User: The target is the Trm112p-like protein from Eutetramitia.

Target sequence: MRLLVHNMMCCLKCESFPLKIEATEVENEEQDENKEFILNVLQRIDYDALKSAASNLSIEGLPESLPENVGENEAAMKSLHKLLLELQVRNGELVCTNPSCGRRYPIKDRIPNMVLRDDEVSELKK

Starting nanobody, numbered sequentially along the chain: DVQLQESGGGLVQAGGSLRLSCAASGSVDSFDFMGWWRQAPGKEREFVARIFIGGFTNLADSVKGRFTISIDSAENTLALQMNRLKPEDTAVYYCFAFRFGKYWGQGTQVTVSS

The two are predicted to dock like this:
Amino acid sequence: MRLLVHNMMCCLKCESFPLKIEATEVENEEQDENKEFILNVLQRIDYDALKSAASNLSIEGLPESLPENVGENEAAMKSLHKLLLELQVRNGELVCTNPSCGRRYPIKDRIPNMVLRDDEVSELKK
Amino acid sequence: DVQLQESGGGLVQAGGSLRLSCAASGSVDSFDFMGWWRQAPGKEREFVARIFIGGFTNLADSVKGRFTISIDSAENTLALQMNRLKPEDTAVYYCFAFRFGKYWGQGTQVTVSS
Repeated sequence: MRLLVHNMMCCLKCESFPLKIEATEVENEEQDENKEFILNVLQRIDYDALKSAASNLSIEGLPESLPENVGENEAAMKSLHKLLLELQVRNGELVCTNPSCGRRYPIKDRIPNMVLRDDEVSELKK
Repeated sequence: DVQLQESGGGLVQAGGSLRLSCAASGSVDSFDFMGWWRQAPGKEREFVARIFIGGFTNLADSVKGRFTISIDSAENTLALQMNRLKPEDTAVYYCFAFRFGKYWGQGTQVTVSS
């Protein structure tokens, strides 16, 4: 699971966002620089949720906030490149942080299971 | 390099149904997400629906309860099931895929007559 995908997901039961990441295996896949991609993605993501995900994974180096000229900050862009392009959560769980929900979604072989079972769909209709 | 090709567009009466398909040259399971955008004449391209790896979906409010997005891994296709069509759904529908970049299809025309 890439953190960009995590940034766009919420709990299927209660819509709480972001989901907590409890990783058991994390990978880094080397990728070519793509500054234009990173800057475009940053316009569309929730940065507080990305910081939360980085904290869940014990990854440091993100600036506290994103200035408009972040593309000129070489250290920040290097950290964002690693987090957005190279990092992959291979195995673990996504956990709803709503205390009254606490629903878990497995991550297996890089794929988060974000599909409702038929009995869960019936429950939501009520 | 990823190539996307839409099909299933056409003319339909209001209240009718259409199913759009998108064939991909790469595996549909390799993208972070795929989706559908549409563009009506004189308007900007707007989001319709997307499906993430693992099955999480987003739909635009205007199509919720009427449209369903899915991936068929066996056929290697993305689909959009469009039910209870309205004249306001008339647009060119574009297939979209995302992984380290944006990939667009050429579009298929959907026309809903009143």

Every structure and binding effect described here is a computational prediction rather than a measurement.

What does K102E do in the binder's CDR3?

Reply: This mutant is predicted to bind much more tightly. The binder's Lys102 holds a positive charge close to the target's Arg44, whereas glutamate forms a salt bridge with it. Turning repulsion into attraction probably explains the gain, and K102E is carried forward in the running best.

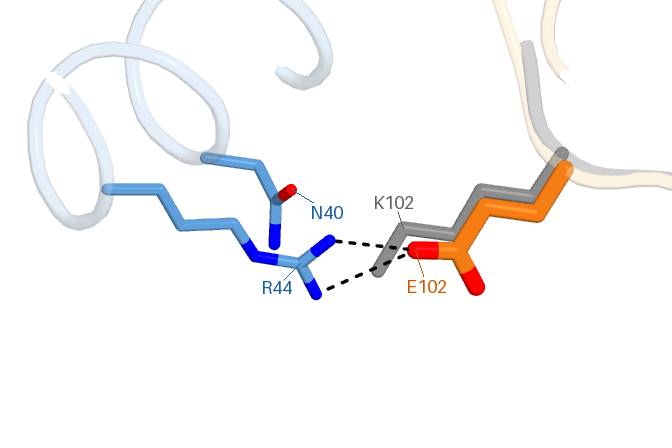
K102E beside target Asn40 and Arg44, with the old side chain in gray, the new one in orange and target residues in blue. Each close-up shows one of several predicted models, with close polar atoms joined by dashes; the text goes by what most predictions agree on, which may be fewer bonds.

User: What about F33D in CDR1?

Reply: The substitution is predicted to be damaging. The binder's Phe33 rests against the target's Met8, while aspartate finds no lasting contact. A short, charged side chain is likely a poor partner for nonpolar methionine, and the running best keeps Phe33.

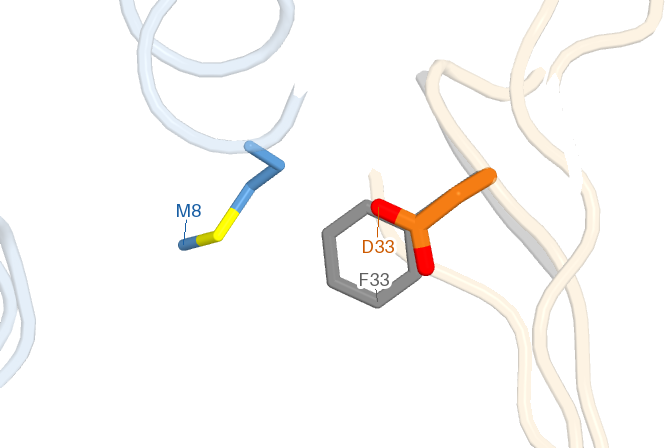
F33D, shown with target Met8.

User: How does F100A in CDR3 fare?

Reply: It is predicted to bind far more weakly and is dropped. The binder's Phe100 lies against target Arg2, Gln31 and Leu85, and with alanine the nanobody cannot be placed reliably. A methyl group presumably cannot fill the space that the ring occupies.

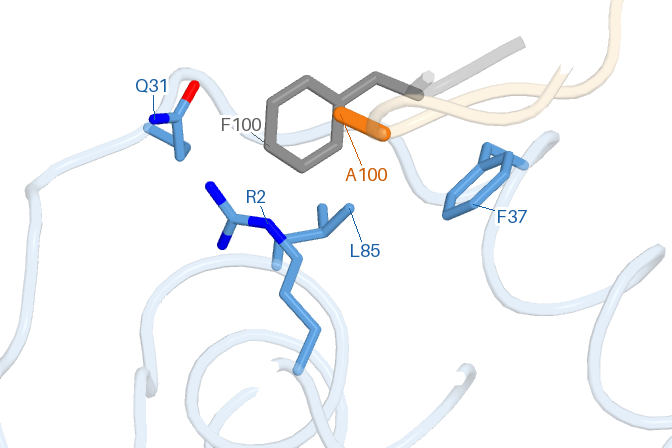
F100A among target Arg2, Gln31, Phe37 and Leu85.

User: And F52V in CDR2?

Reply: Tighter binding is predicted. The binder's Phe52 touches target Val5 and Met8, and valine keeps both while adding Met9. The smaller side chain may let the loop settle more closely against this hydrophobic patch. F52V joins K102E in the running best.

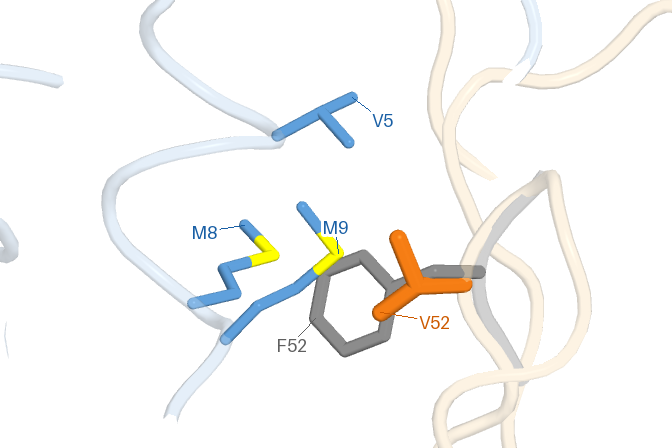
F52V with target Val5, Met8 and Met9.

User: What happens with F56Y, also in CDR2?

Reply: It is predicted to be tolerated, with binding about the same. Either ring at binder position 56 sits against target Met9, Cys10, Leu12 and Met114. Tyrosine adds a hydrogen bond to the Cys10 backbone, perhaps offset by the cost of taking its hydroxyl out of water. The running best is unchanged.

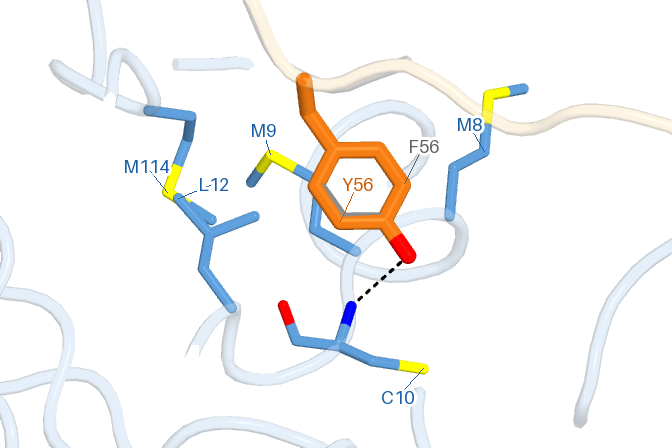
F56Y beside target Met8, Met9, Cys10, Leu12 and Met114.

User: What if G55H, F56K and E102D come together?

Reply: The combination is predicted to be severely damaging and is not kept. In the running best, Gly55 grazes target Met114 and Val115, Phe56 covers a hydrophobic patch, and Glu102 pairs with target Arg44. The mutant has no dependable bound arrangement. Histidine could crowd the loop, lysine brings charge to a nonpolar surface, and aspartate has less reach, but their effects cannot be separated.

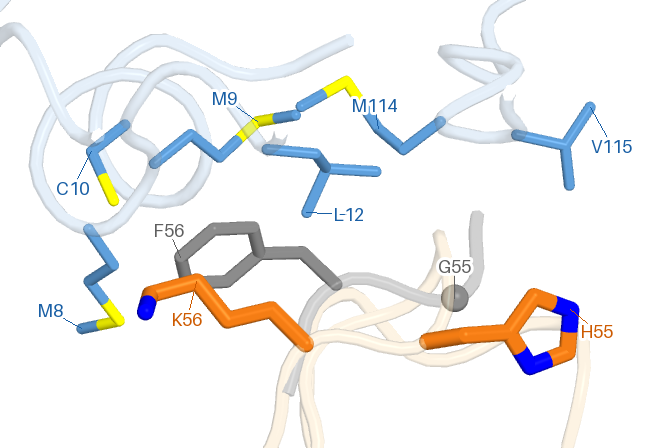
F56K and G55H with target Met8, Met9, Cys10, Leu12, Met114 and Val115.

User: How about R50W and F56W in CDR2, with G101F in CDR3?

Reply: This mutant is predicted to bind much more weakly, so the running best stands. The binder's Trp50 leans on target Met8, which Arg50 only brushes. Its Trp56 reaches target Tyr105, Pro112 and Asn113 and hydrogen-bonds to the Cys10 backbone, while position 101 trades a faint touch on target Phe37 for one on Asn34.

Elsewhere, the binder's Val52 loses target Met9, its Phe100 loses target Arg2, and its Gly54 loses a backbone hydrogen bond to target Met114. The added bulk may make new contacts by displacing existing ones.

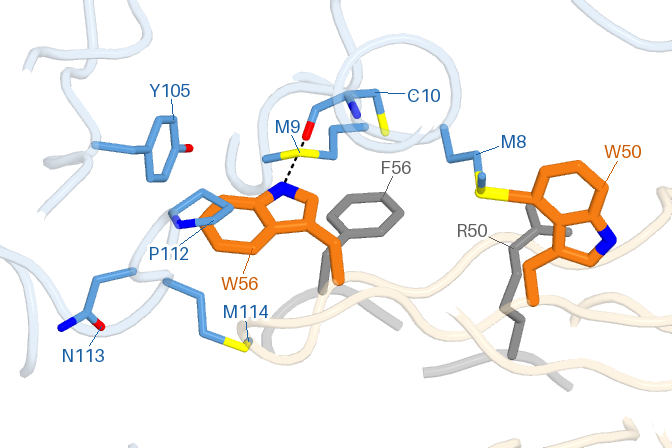
F56W and R50W with target Met8, Met9, Cys10, Tyr105, Pro112, Asn113 and Met114.

User: What do F56Y, F98Y and E102L do together?

Reply: Far weaker binding is predicted, and the set is discarded. The binder's Tyr56 hydrogen-bonds to the backbone of target Cys10, and Tyr98 in CDR3 keeps phenylalanine's contacts with target Leu4 and Phe37. Leu102, however, gives up the salt bridge to target Arg44 and finds no stable partner. The binder's Val52 and Phe100 also lose target Met8 and Leu85, respectively, though its Asp32 gains packing against target Arg2. The missing salt bridge is a plausible contributor, but it is not isolated here.

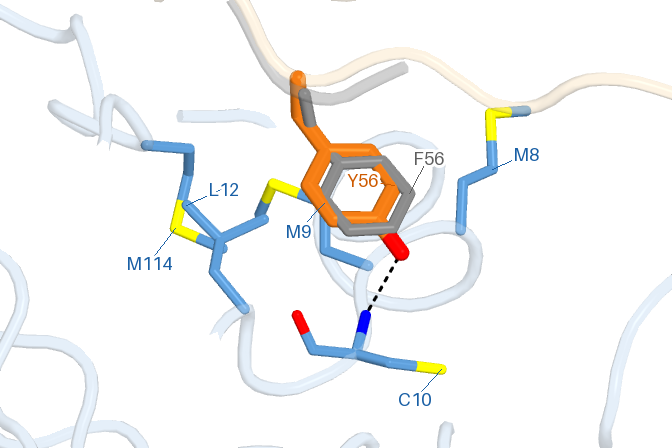
F56Y near target Met8, Met9, Cys10, Leu12 and Met114.

User: And V52I, G54F and F56Y, all in CDR2?

Reply: Together they are predicted to be highly damaging, and none is adopted. In the running best, Val52 and Phe56 make hydrophobic contacts on either side of Gly54, whose backbone bonds to that of target Met114. No convincing complex emerges for the mutant. A ring in place of glycine might distort this close approach, though isoleucine may contribute too.

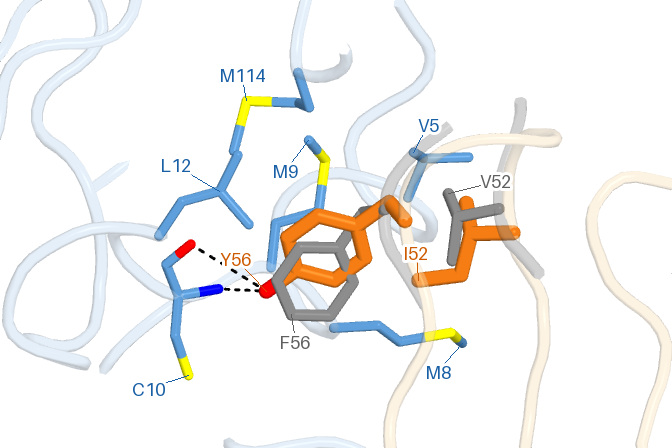
F56Y and V52I with target Val5, Met8, Met9, Cys10, Leu12 and Met114.

User: What does V52I do alone?

Reply: It is predicted to bind more weakly, so Val52 stays. Isoleucine touches target Val5, Met8 and Met9 just as valine does, so the contacts do not explain the loss. Since phenylalanine also fares worse than valine, this position seems to prefer a compact side chain.

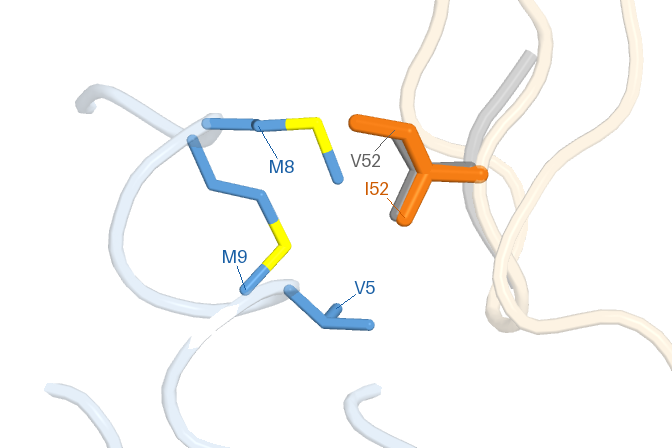
V52I against target Val5, Met8 and Met9.

User: How does F100L compare with the running best?

Reply: Predicted binding is essentially unchanged. Leucine preserves the contacts with target Arg2, Gln31 and Leu85, and the binder's Asp32 picks up packing against Arg2. Set beside the alanine result, this suggests that hydrophobic bulk matters more here than aromaticity. The running best retains Phe100.

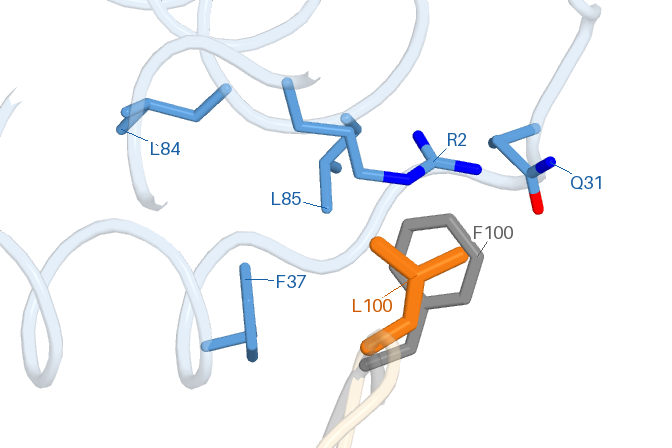
F100L with target Arg2, Gln31, Phe37, Leu84 and Leu85.

User: What about D32S in CDR1, along with V52T and F98I?

Reply: The mutant is predicted to bind far more weakly and is set aside. The binder's Asp32 forms a salt bridge with target Arg2 and touches Val5, while its Val52 and Phe98 meet hydrophobic residues. Serine removes the charge, threonine adds polarity and isoleucine replaces a flat ring. Any of these could matter, and the mutant's placement is too uncertain to show new contacts.

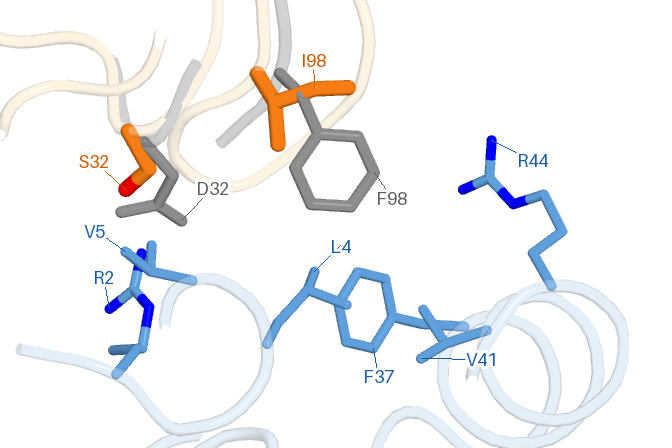
F98I and D32S laid onto the earlier design's pose, with target Arg2, Leu4, Val5, Phe37, Val41 and Arg44.

User: What comes of R50F, F98Y and E102Q?

Reply: They are predicted to be very damaging as a group, leaving the running best as it is. There, Arg50 skims target Met8, Phe98 meets target Leu4 and Phe37, and Glu102 pairs with target Arg44. Neutral glutamine cannot keep that salt bridge, which may be part of the cause, but the mutant has no reliable binding geometry to confirm it.

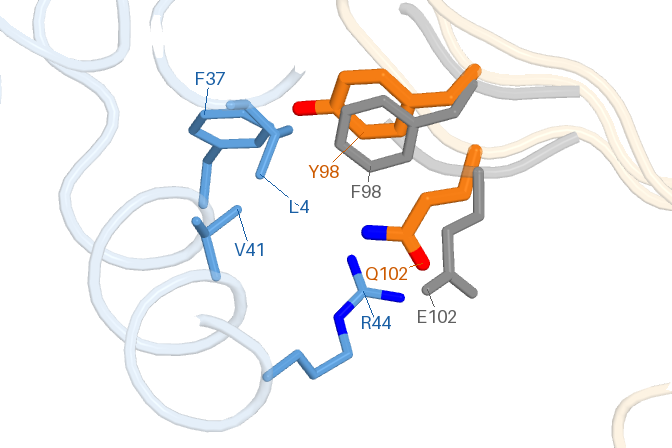
F98Y and E102Q overlaid on the earlier design's pose, with target Leu4, Phe37, Val41 and Arg44.

User: And F33Y?

Reply: This substitution is predicted to be tolerated, with no clear gain or loss, so Phe33 remains. Tyrosine lies against target Met8 as phenylalanine does. Given the loss with aspartate, keeping a ring or similar nonpolar surface against that methionine appears to be what counts.

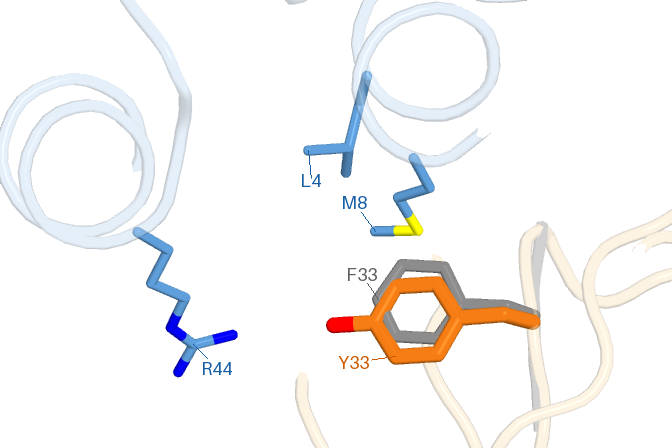
F33Y beside target Leu4, Met8 and Arg44.

User: What is the effect of I53T in CDR2?

Reply: Weaker binding is predicted. The binder's Ile53 spans target Val5 and Ile111, but threonine holds only Ile111. It is probably too short and polar to bridge these hydrophobic residues, and the running best keeps Ile53.

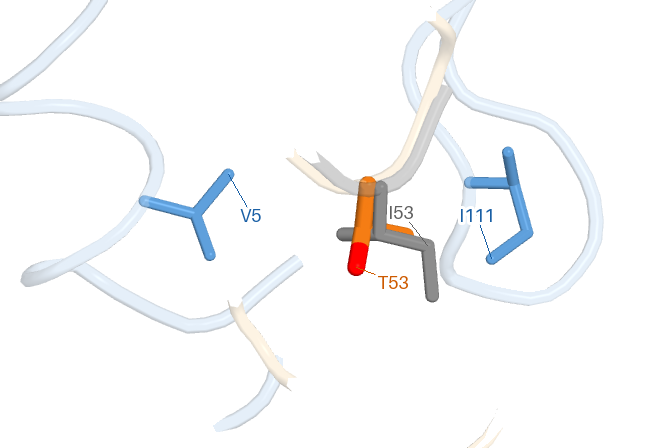
I53T with target Val5 and Ile111.

User: How do R50N, F56Y and F98V fare together?

Reply: The combination is predicted to be advantageous and becomes the running best. The binder's Asn50, like arginine, only grazes target Met8. Its Tyr56 keeps the ring's contacts and hydrogen-bonds to the backbone of target Cys10, while its Val98 holds target Phe37 but releases Leu4.

The interface also shifts elsewhere. The binder's Asn58 hydrogen-bonds to the backbone of target Met8, its Phe100 backbone bonds to target Asn34, and its Asp32 settles against target Arg2. In exchange, Gly54 loses its bond to target Met114, and Phe100 leaves target Leu85. The gain may come from this reseating. F56Y alone is predicted to be neutral, and no single substitution can take the credit.

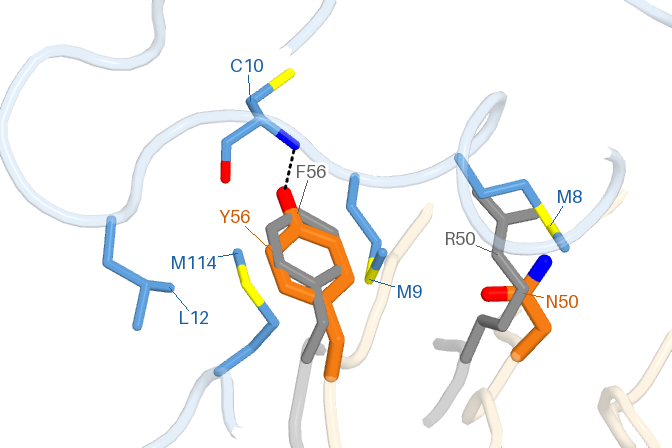
F56Y and R50N with target Met8, Met9, Cys10, Leu12 and Met114.

User: What about G54D, Y56F and F100L on that design?

Reply: This mutant is predicted to bind much more weakly and is not carried forward. In the running best, Gly54 lightly touches target Ile111, Pro112 and Val115, Tyr56 bonds to target Cys10, and Phe100 meets target Arg2, Gln31 and Asn34. The mutant cannot be positioned with confidence. The exchanges at 56 and 100 make little difference singly in an earlier design, so suspicion falls on aspartate's charge and size in a nonpolar spot, though that is not isolated.

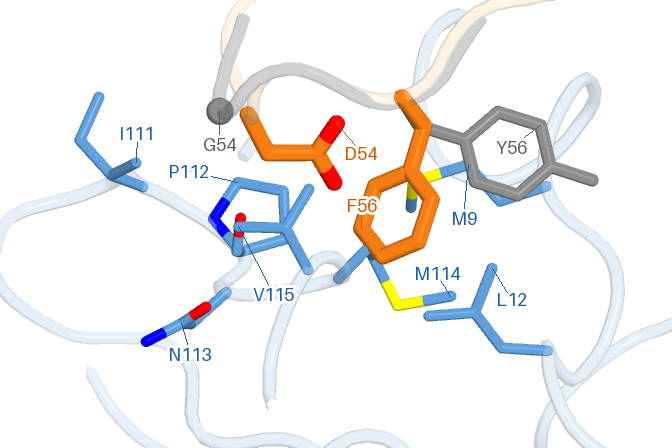
Y56F and G54D laid onto the earlier design's pose, with target Met9, Leu12, Ile111, Pro112, Asn113, Met114 and Val115.

User: What does G101A do?

Reply: It is predicted to be tolerated, binding about as well as the running best. Alanine, like glycine, only brushes target Asn34 and Phe37, and the binder's Phe100 regains target Leu85. The extra methyl group seems to add little, and Gly101 stays.

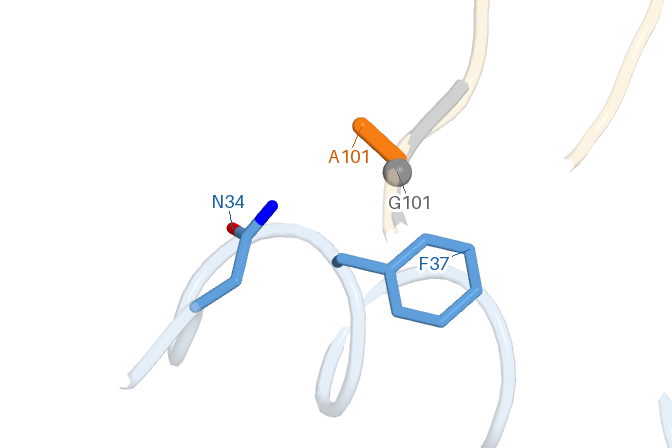
G101A near target Asn34 and Phe37.

User: Which design is best overall?

Reply: It is the one carrying R50N, F52V, F56Y, F98V and K102E. It is predicted to bind far more tightly than the starting nanobody, and its interface is modelled with confidence.

Its sequence is: DVQLQESGGGLVQAGGSLRLSCAASGSVDSFDFMGWWRQAPGKEREFVANIVIGGYTNLADSVKGRFTISIDSAENTLALQMNRLKPEDTAVYYCFAVRFGEYWGQGTQVTVSS

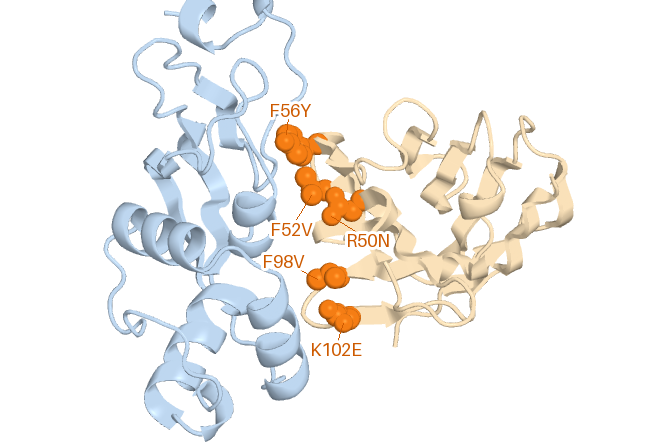
The whole final complex, with the target in pale blue, the binder in pale orange and the side chains that differ from the start as orange spheres.

User: What does this target want from a binder?

Reply: The predictions favor hydrophobic packing supported by acidic partners for the target's arginines, with binder Asp32 facing Arg2 and binder Glu102 facing Arg44. Around target Val5, Met8, Met9 and Ile111, they favor a ring at binder position 33, a compact valine at 52 and isoleucine at 53. Phenylalanine or tyrosine suits position 56, against target Leu12 and Met114, and position 100 calls for a sizeable hydrophobe such as phenylalanine or leucine. Valine at 98 suits target Phe37, at least alongside binder Asn50 and Tyr56.

They disfavor a positive charge at binder position 102, small polar residues at 33 or 53, extra bulk at 52 and alanine at 100. Replacing Gly54, giving up Glu102 or adding several large rings at once also looks risky, though that evidence comes largely from combined substitutions.